We began with a 90-residue minibinder that laid its beta sheet against two helices and their connecting loop on the target, an AlpA family transcriptional regulator from Rhodanobacteraceae.

The target sequence, possibly a single domain: MQSAPARQPLQWLRLPDLITRRRRSRSATYRDIEDGLFPPPVRLGANSSVWPEFEVDAIDRARLAGASDDDIRALVAQQVQNRKAAA

The starting binder: SNPIINIPLKKGEKISKEDKEKLEKLIEEVEDDAEVVVLKGKDKNGRPLYRLLIFDENGVYLVRIAGKKLNIKAKSAKEALKKILEQLEQ

Here is the predicted structure of the unmutated complex.
Amino acid sequence: MQSAPARQPLQWLRLPDLITRRRRSRSATYRDIEDGLFPPPVRLGANSSVWPEFEVDAIDRARLAGASDDDIRALVAQQVQNRKAAA
Amino acid sequence: SNPIINIPLKKGEKISKEDKEKLEKLIEEVEDDAEVVVLKGKDKNGRPLYRLLIFDENGVYLVRIAGKKLNIKAKSAKEALKKILEQLEQ
């Protein structure tokens, strides 16, 4: 189970932030989502898609530690599940 | 210590002394307030697979344990690791 960090307010990232931060294009990002390697966006409105920063941070840090694609898929699946439980 | 610890157990196998020492060392290294994400799943053979992602100010650790069903309900990374070690010694 993963929870949001308790120490600070929830921060959101937009797609341009992700492209810069992750150095992956828009199409690559959505391909990663399709492949289960990145969480889907949260829609705040008709034209507003965002990602919780703590989820992106966890993926980046797991990759830095040497996590495999299967490890990342497991993490992403849990992140999505945690969103449902938070509602 | 190594940020990735793999403990693949065959049916009925107990944790090796080497792997036990790796977990004990990790328990000492992890800060009391480190965050943990416990990921429950199955490996390619359908046997239990657990992943602990531990987020510490000093780094990120990944512990994989396969082959034994575990109960990992814990409020902290240290508690989770201690419970895992206790169960793997049985």

Binder Leu39 rested on target Ala74, Leu75 and Gln78, with binder Leu53 also against Leu75. Binder Phe55 and Val60 flanked target Arg61, which hydrogen-bonded to the backbone of binder Asp56. Across the site, binder Arg51 and Arg64 formed salt bridges with target Asp71. All structures here were predicted, and every binding outcome was computed from them rather than measured.

Each design was built on the best so far, the reference, and compared with it. Mutations always refer to the binder.

## Design 1

Glu35 to Asp, Phe55 to Trp and Asp56 to Ser together weakened predicted binding. The binder could no longer be placed reliably on the target. Phe55 had lain against target Ala58 and Arg61, where tryptophan may have been too bulky, though the other mutations could share the blame.

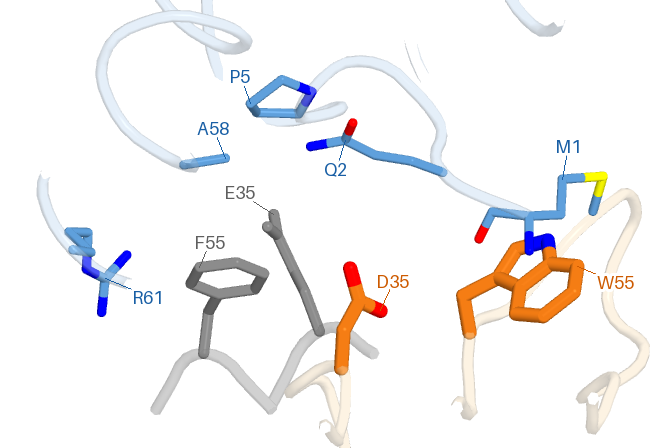
Phe55 to Trp and Glu35 to Asp, overlaid on the earlier pose, with old side chains gray, new ones orange, and target residues including Pro5, Ala58 and Arg61 blue. Dashes in these pictures mark polar contacts in a single prediction; only those that persist from model to model count as bonds in the text.

## Design 2

Val60 to Ala strengthened predicted binding and became the reference. Valine had touched target Arg61 and Ala65, while alanine kept only Arg61, and binder contacts with target Met1 and Gln2 also disappeared. Those losses did not explain the gain, but perhaps a smaller side chain let the sheet settle more comfortably.

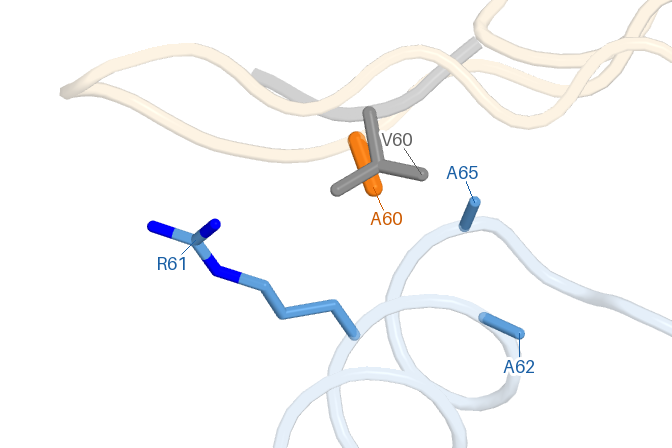
Val60 to Ala, beside target Arg61, Ala62 and Ala65.

## Design 3

With Leu39 to Phe, Ala60 to Phe and Tyr61 to Asn, predicted binding was much weaker. No dependable arrangement emerged. Large rings had replaced both the leucine against target Leu75 and the alanine against target Arg61, so crowding was plausible, though no single mutation could be blamed.

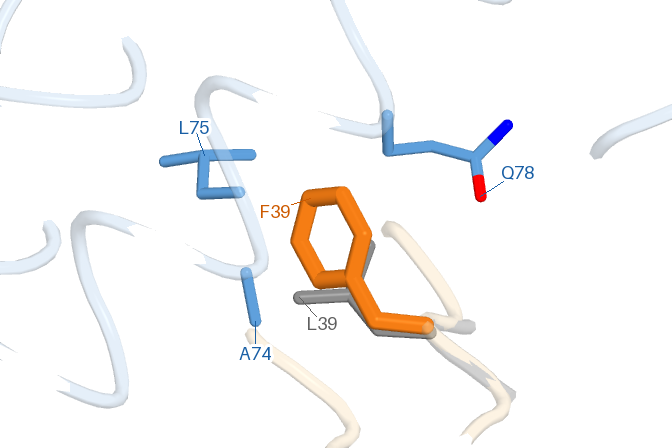
Leu39 to Phe, overlaid on the earlier pose near target Ala74, Leu75 and Gln78.

## Design 4

Ile4 to Pro gave stronger predicted binding, and the proline was carried forward. This loop position kept its contact with target Gly66 but let go of Ala65, as did binder Pro3. Meanwhile, binder Ala60 reached Ala65, and binder Glu35 gained a salt bridge with target Arg61. Proline restricts the backbone, so a stiffer loop may have helped seat the sheet.

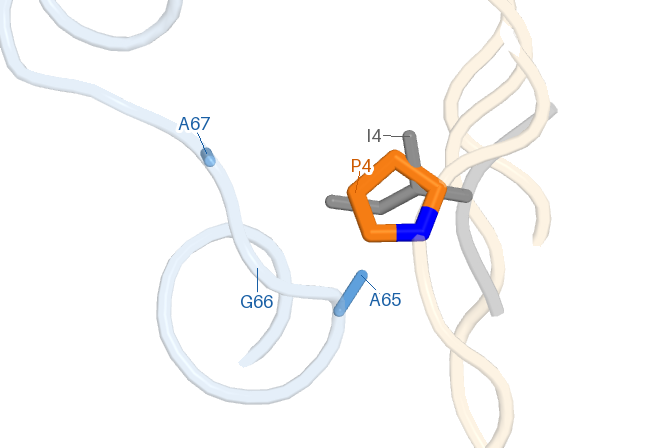
Ile4 to Pro, next to target Ala65, Gly66 and Ala67.

## Design 5

Ser1 to Ile, Val37 to Ser and Tyr61 to Met left predicted binding far weaker. Positions 1 and 61 only grazed the target, before and after. Val37, which lay against target Gln2 in this reference, gave way to a serine that hydrogen-bonded to it. Binder Leu62 gained contact with target Asp71, but binder Phe55 lost target Ala58, possibly a sign of poorer seating.

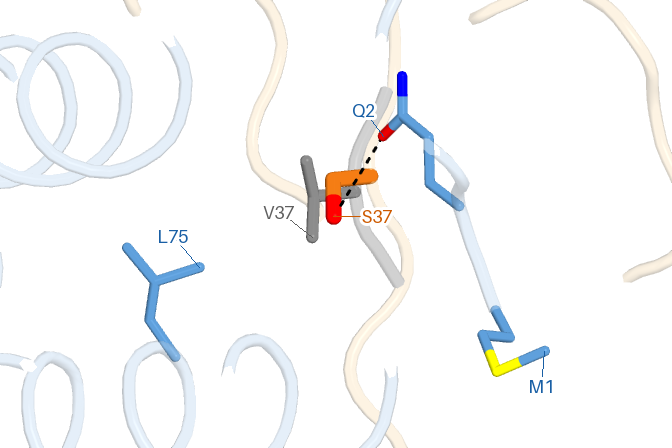
Val37 to Ser, with target Met1, Gln2 and Leu75.

## Design 6

Arg64 to His sharply weakened predicted binding. Histidine still touched target Asp71 and hydrogen-bonded to it, but the salt bridge was gone. Since histidine is shorter and mostly uncharged at neutral pH, this suggested that a hydrogen bond could not replace arginine's charge pairing.

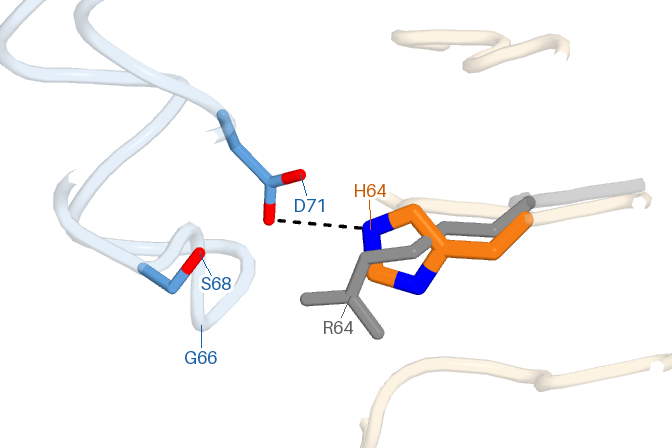
Arg64 to His, near target Gly66, Ser68 and Asp71.

## Design 7

After Val37 to Asn, predicted binding was essentially unchanged, and the reference kept valine. Asparagine left target Gln2 and only brushed Leu75 and Gln78, while binder Glu35 lost its salt bridge to target Arg61. Apparently neither lost contact mattered much.

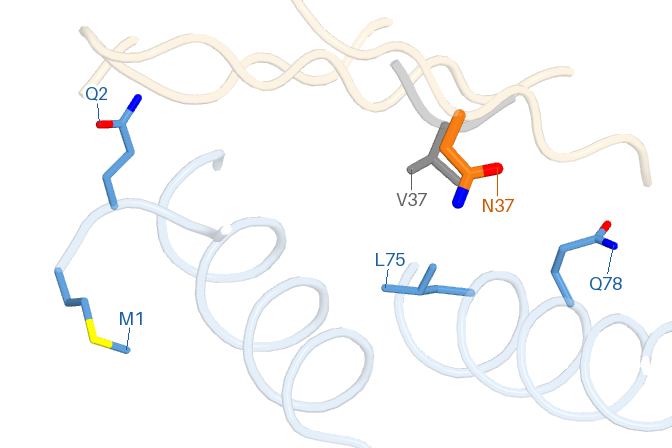
Val37 to Asn, among target Met1, Gln2, Leu75 and Gln78.

## Design 8

Combining Arg51 to Ala, Phe55 to Ser and Arg64 to Lys made predicted binding much weaker. The binder's position became uncertain. Both arginines facing target Asp71 had changed, and the ring covering target Ala58 and Arg61 was gone, so we could not tell whether lysine alone would have been tolerated.

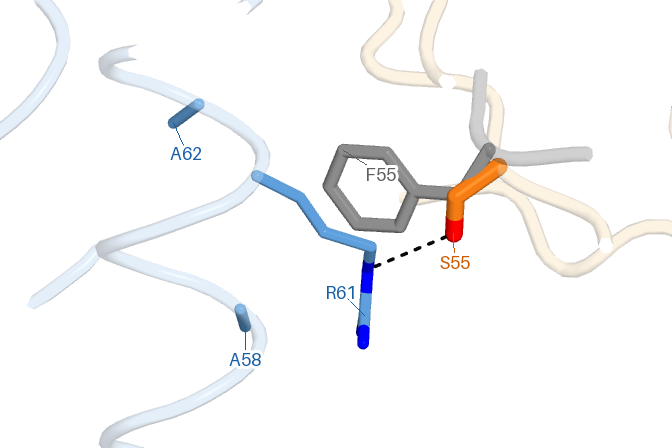
Phe55 to Ser, with target Ala58, Arg61 and Ala62.

## Design 9

Arg51 to Asn greatly weakened predicted binding. Arginine had stretched along target Asp71 and Ala74 while pairing with the aspartate's charge, and with asparagine no convincing complex formed. The short, neutral amide probably supplied neither the reach nor the attraction.

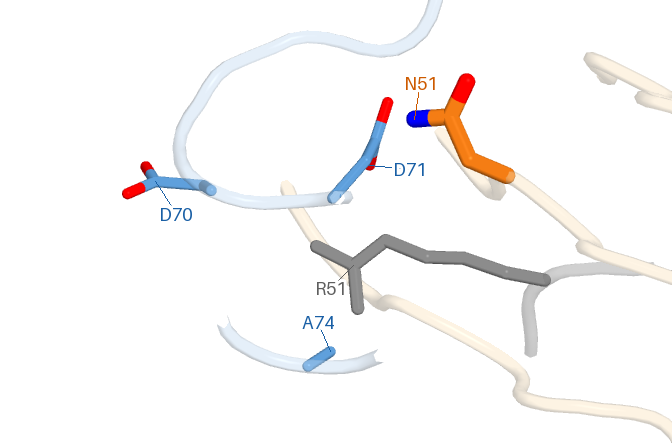
Arg51 to Asn, with target Asp70, Asp71 and Ala74.

## Design 10

Asn2 to Thr, Arg51 to His and Gly59 to Ser produced far weaker predicted binding. The placement was again unreliable. Asn2 and Gly59 had scarcely met the target, making the loss of Arg51's bridge to target Asp71 the likeliest cause, although this design did not isolate it.

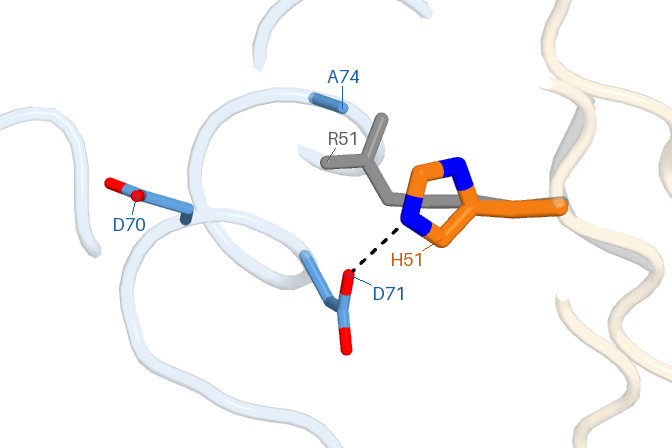
Arg51 to His, alongside target Asp70, Asp71 and Ala74.

## Design 11

With Arg64 to Asn, predicted binding became much weaker. Arginine's salt bridge to target Asp71 was no longer possible, and the binder found no well-defined position. As with histidine here, the result pointed to a need for a long, positive side chain.

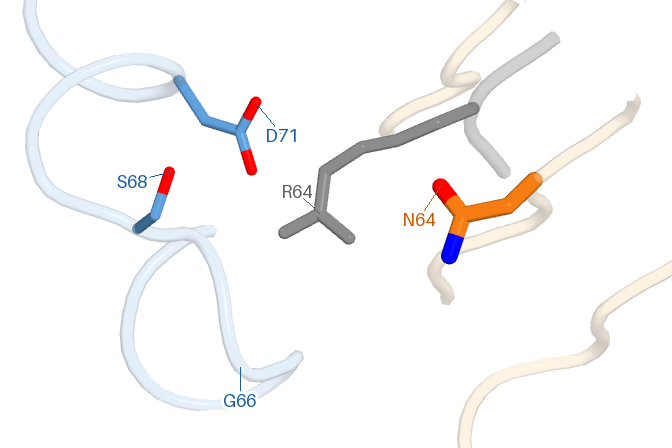
Arg64 to Asn, with target Gly66, Ser68 and Asp71.

## Design 12

Pro3 to Glu, Val37 to Asn and Leu53 to Phe strengthened predicted binding, and all three entered the reference. Leu53 had been touching target Ala62 and Leu75; phenylalanine kept both and reached Asp71. Binder Phe55 added target Ala62 and binder Leu62 added Asp71, although Glu35 lost its salt bridge.

Glu3 and Asn37 only skimmed the target, and Asn37 had earlier made little difference alone. Fuller packing around the new ring was therefore an appealing explanation, but the gain belonged to the combination.

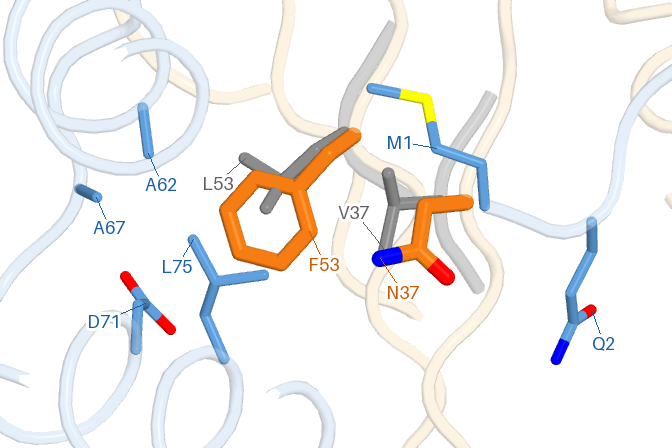
Leu53 to Phe and Val37 to Asn, with target residues including Gln2, Ala62, Asp71 and Leu75.

## Design 13

Ala60 to Phe made predicted binding far weaker. Alanine had nestled against target Arg61 and Ala65, whereas phenylalanine left no trustworthy fit. With alanine also ahead of valine, there seemed to be very little room between sheet and helix here.

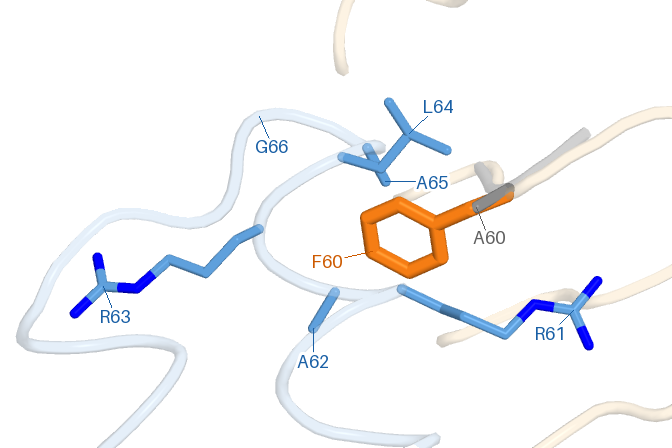
Ala60 to Phe, overlaid on the earlier pose beside target Arg61 through Gly66.

## Design 14

Glu35 to Ala left predicted binding about level and was not kept. Neither side chain held a lasting contact with the target, which fit the idea that this glutamate was dispensable. A new contact between binder Val38 and target Met1 brought no evident benefit.

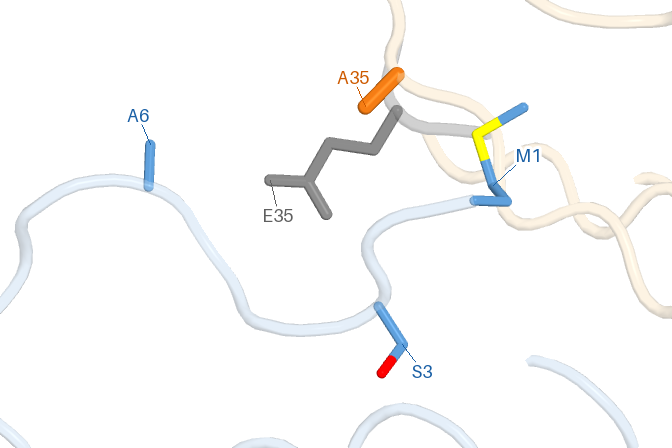
Glu35 to Ala, with target Met1, Ser3 and Ala6.

## Design 15

Tyr61 to Leu resulted in much weaker predicted binding. Tyrosine had only brushed target Ala65, yet with leucine the binder could not be positioned with confidence. The contacts did not explain this, though the tyrosine may have supported the binder's own fold.

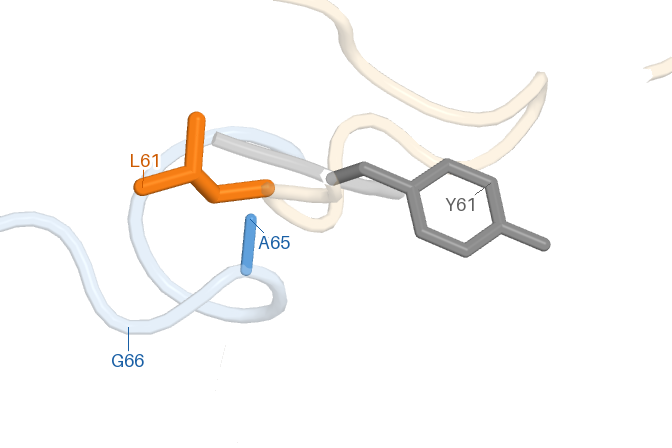
Tyr61 to Leu, overlaid on the earlier pose near target Ala65 and Gly66.

## Design 16

With Asn2 to Trp, Asn37 to Thr and Phe55 to Tyr, predicted binding was weaker. Tryptophan turned a glancing contact with target Leu64 into a firmer one, while threonine made no consistent contact. Tyr55 kept target Arg61 but lost Ala58 and Ala62. Binder Phe53 also left target Leu75, and binder Asp56 lost its backbone hydrogen bond. Tyrosine's hydroxyl may have suited the alanine patch poorly, but it was not tested alone.

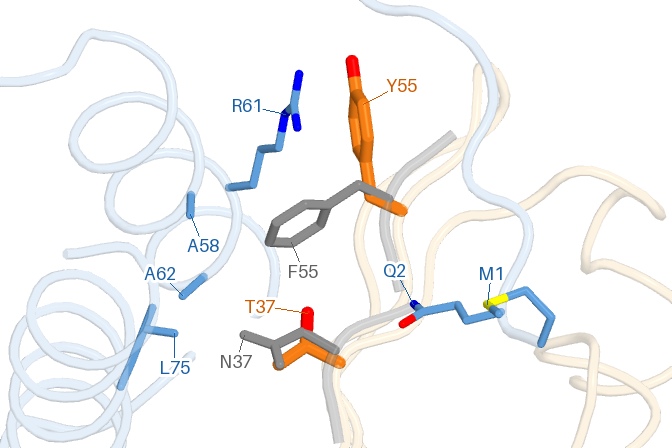
Phe55 to Tyr and Asn37 to Thr, with target residues including Ala58, Arg61, Ala62 and Leu75.

## What the predictions favored

The best design overall was design 12, with far stronger predicted binding than the start and a confidently modelled interface. It carried Pro3 to Glu, Ile4 to Pro, Val37 to Asn, Leu53 to Phe and Val60 to Ala.

Its sequence: SNEPINIPLKKGEKISKEDKEKLEKLIEEVEDDAEVNVLKGKDKNGRPLYRLFIFDENGAYLVRIAGKKLNIKAKSAKEALKKILEQLEQ

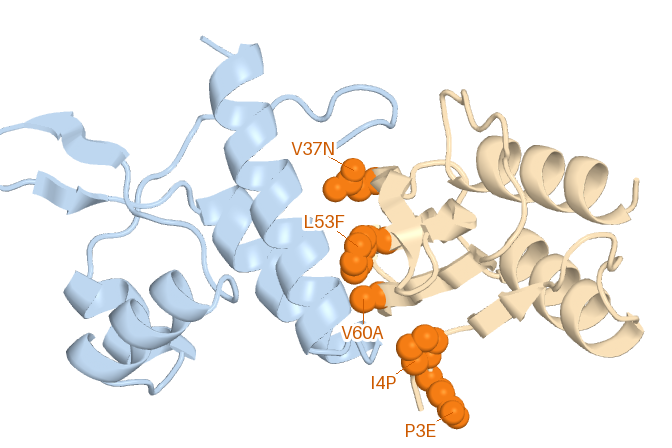
The whole final complex, with the target pale blue, the binder pale orange and side chains that differ from the start as orange spheres.

Most clearly, the predictions favored arginines at binder positions 51 and 64, both paired with target Asp71. Beside them they favored a hydrophobic face, with binder Leu39, Phe53, Phe55 and Leu62 covering the target's alanines and Leu75. That evidence was less direct, since the first three changed only in combinations and Leu62 never changed.

Around target Arg61 and the nearby loop, the preferred binder had a small alanine at 60, a proline at 4 and a backbone hydrogen bond from Asp56. Positions 35 and 37 each tolerated a substitution. The changes to avoid, by these predictions, were short, neutral replacements for either arginine, bulk at 60, probably a larger or more polar residue at 55, and replacing Tyr61 merely because it made so little contact.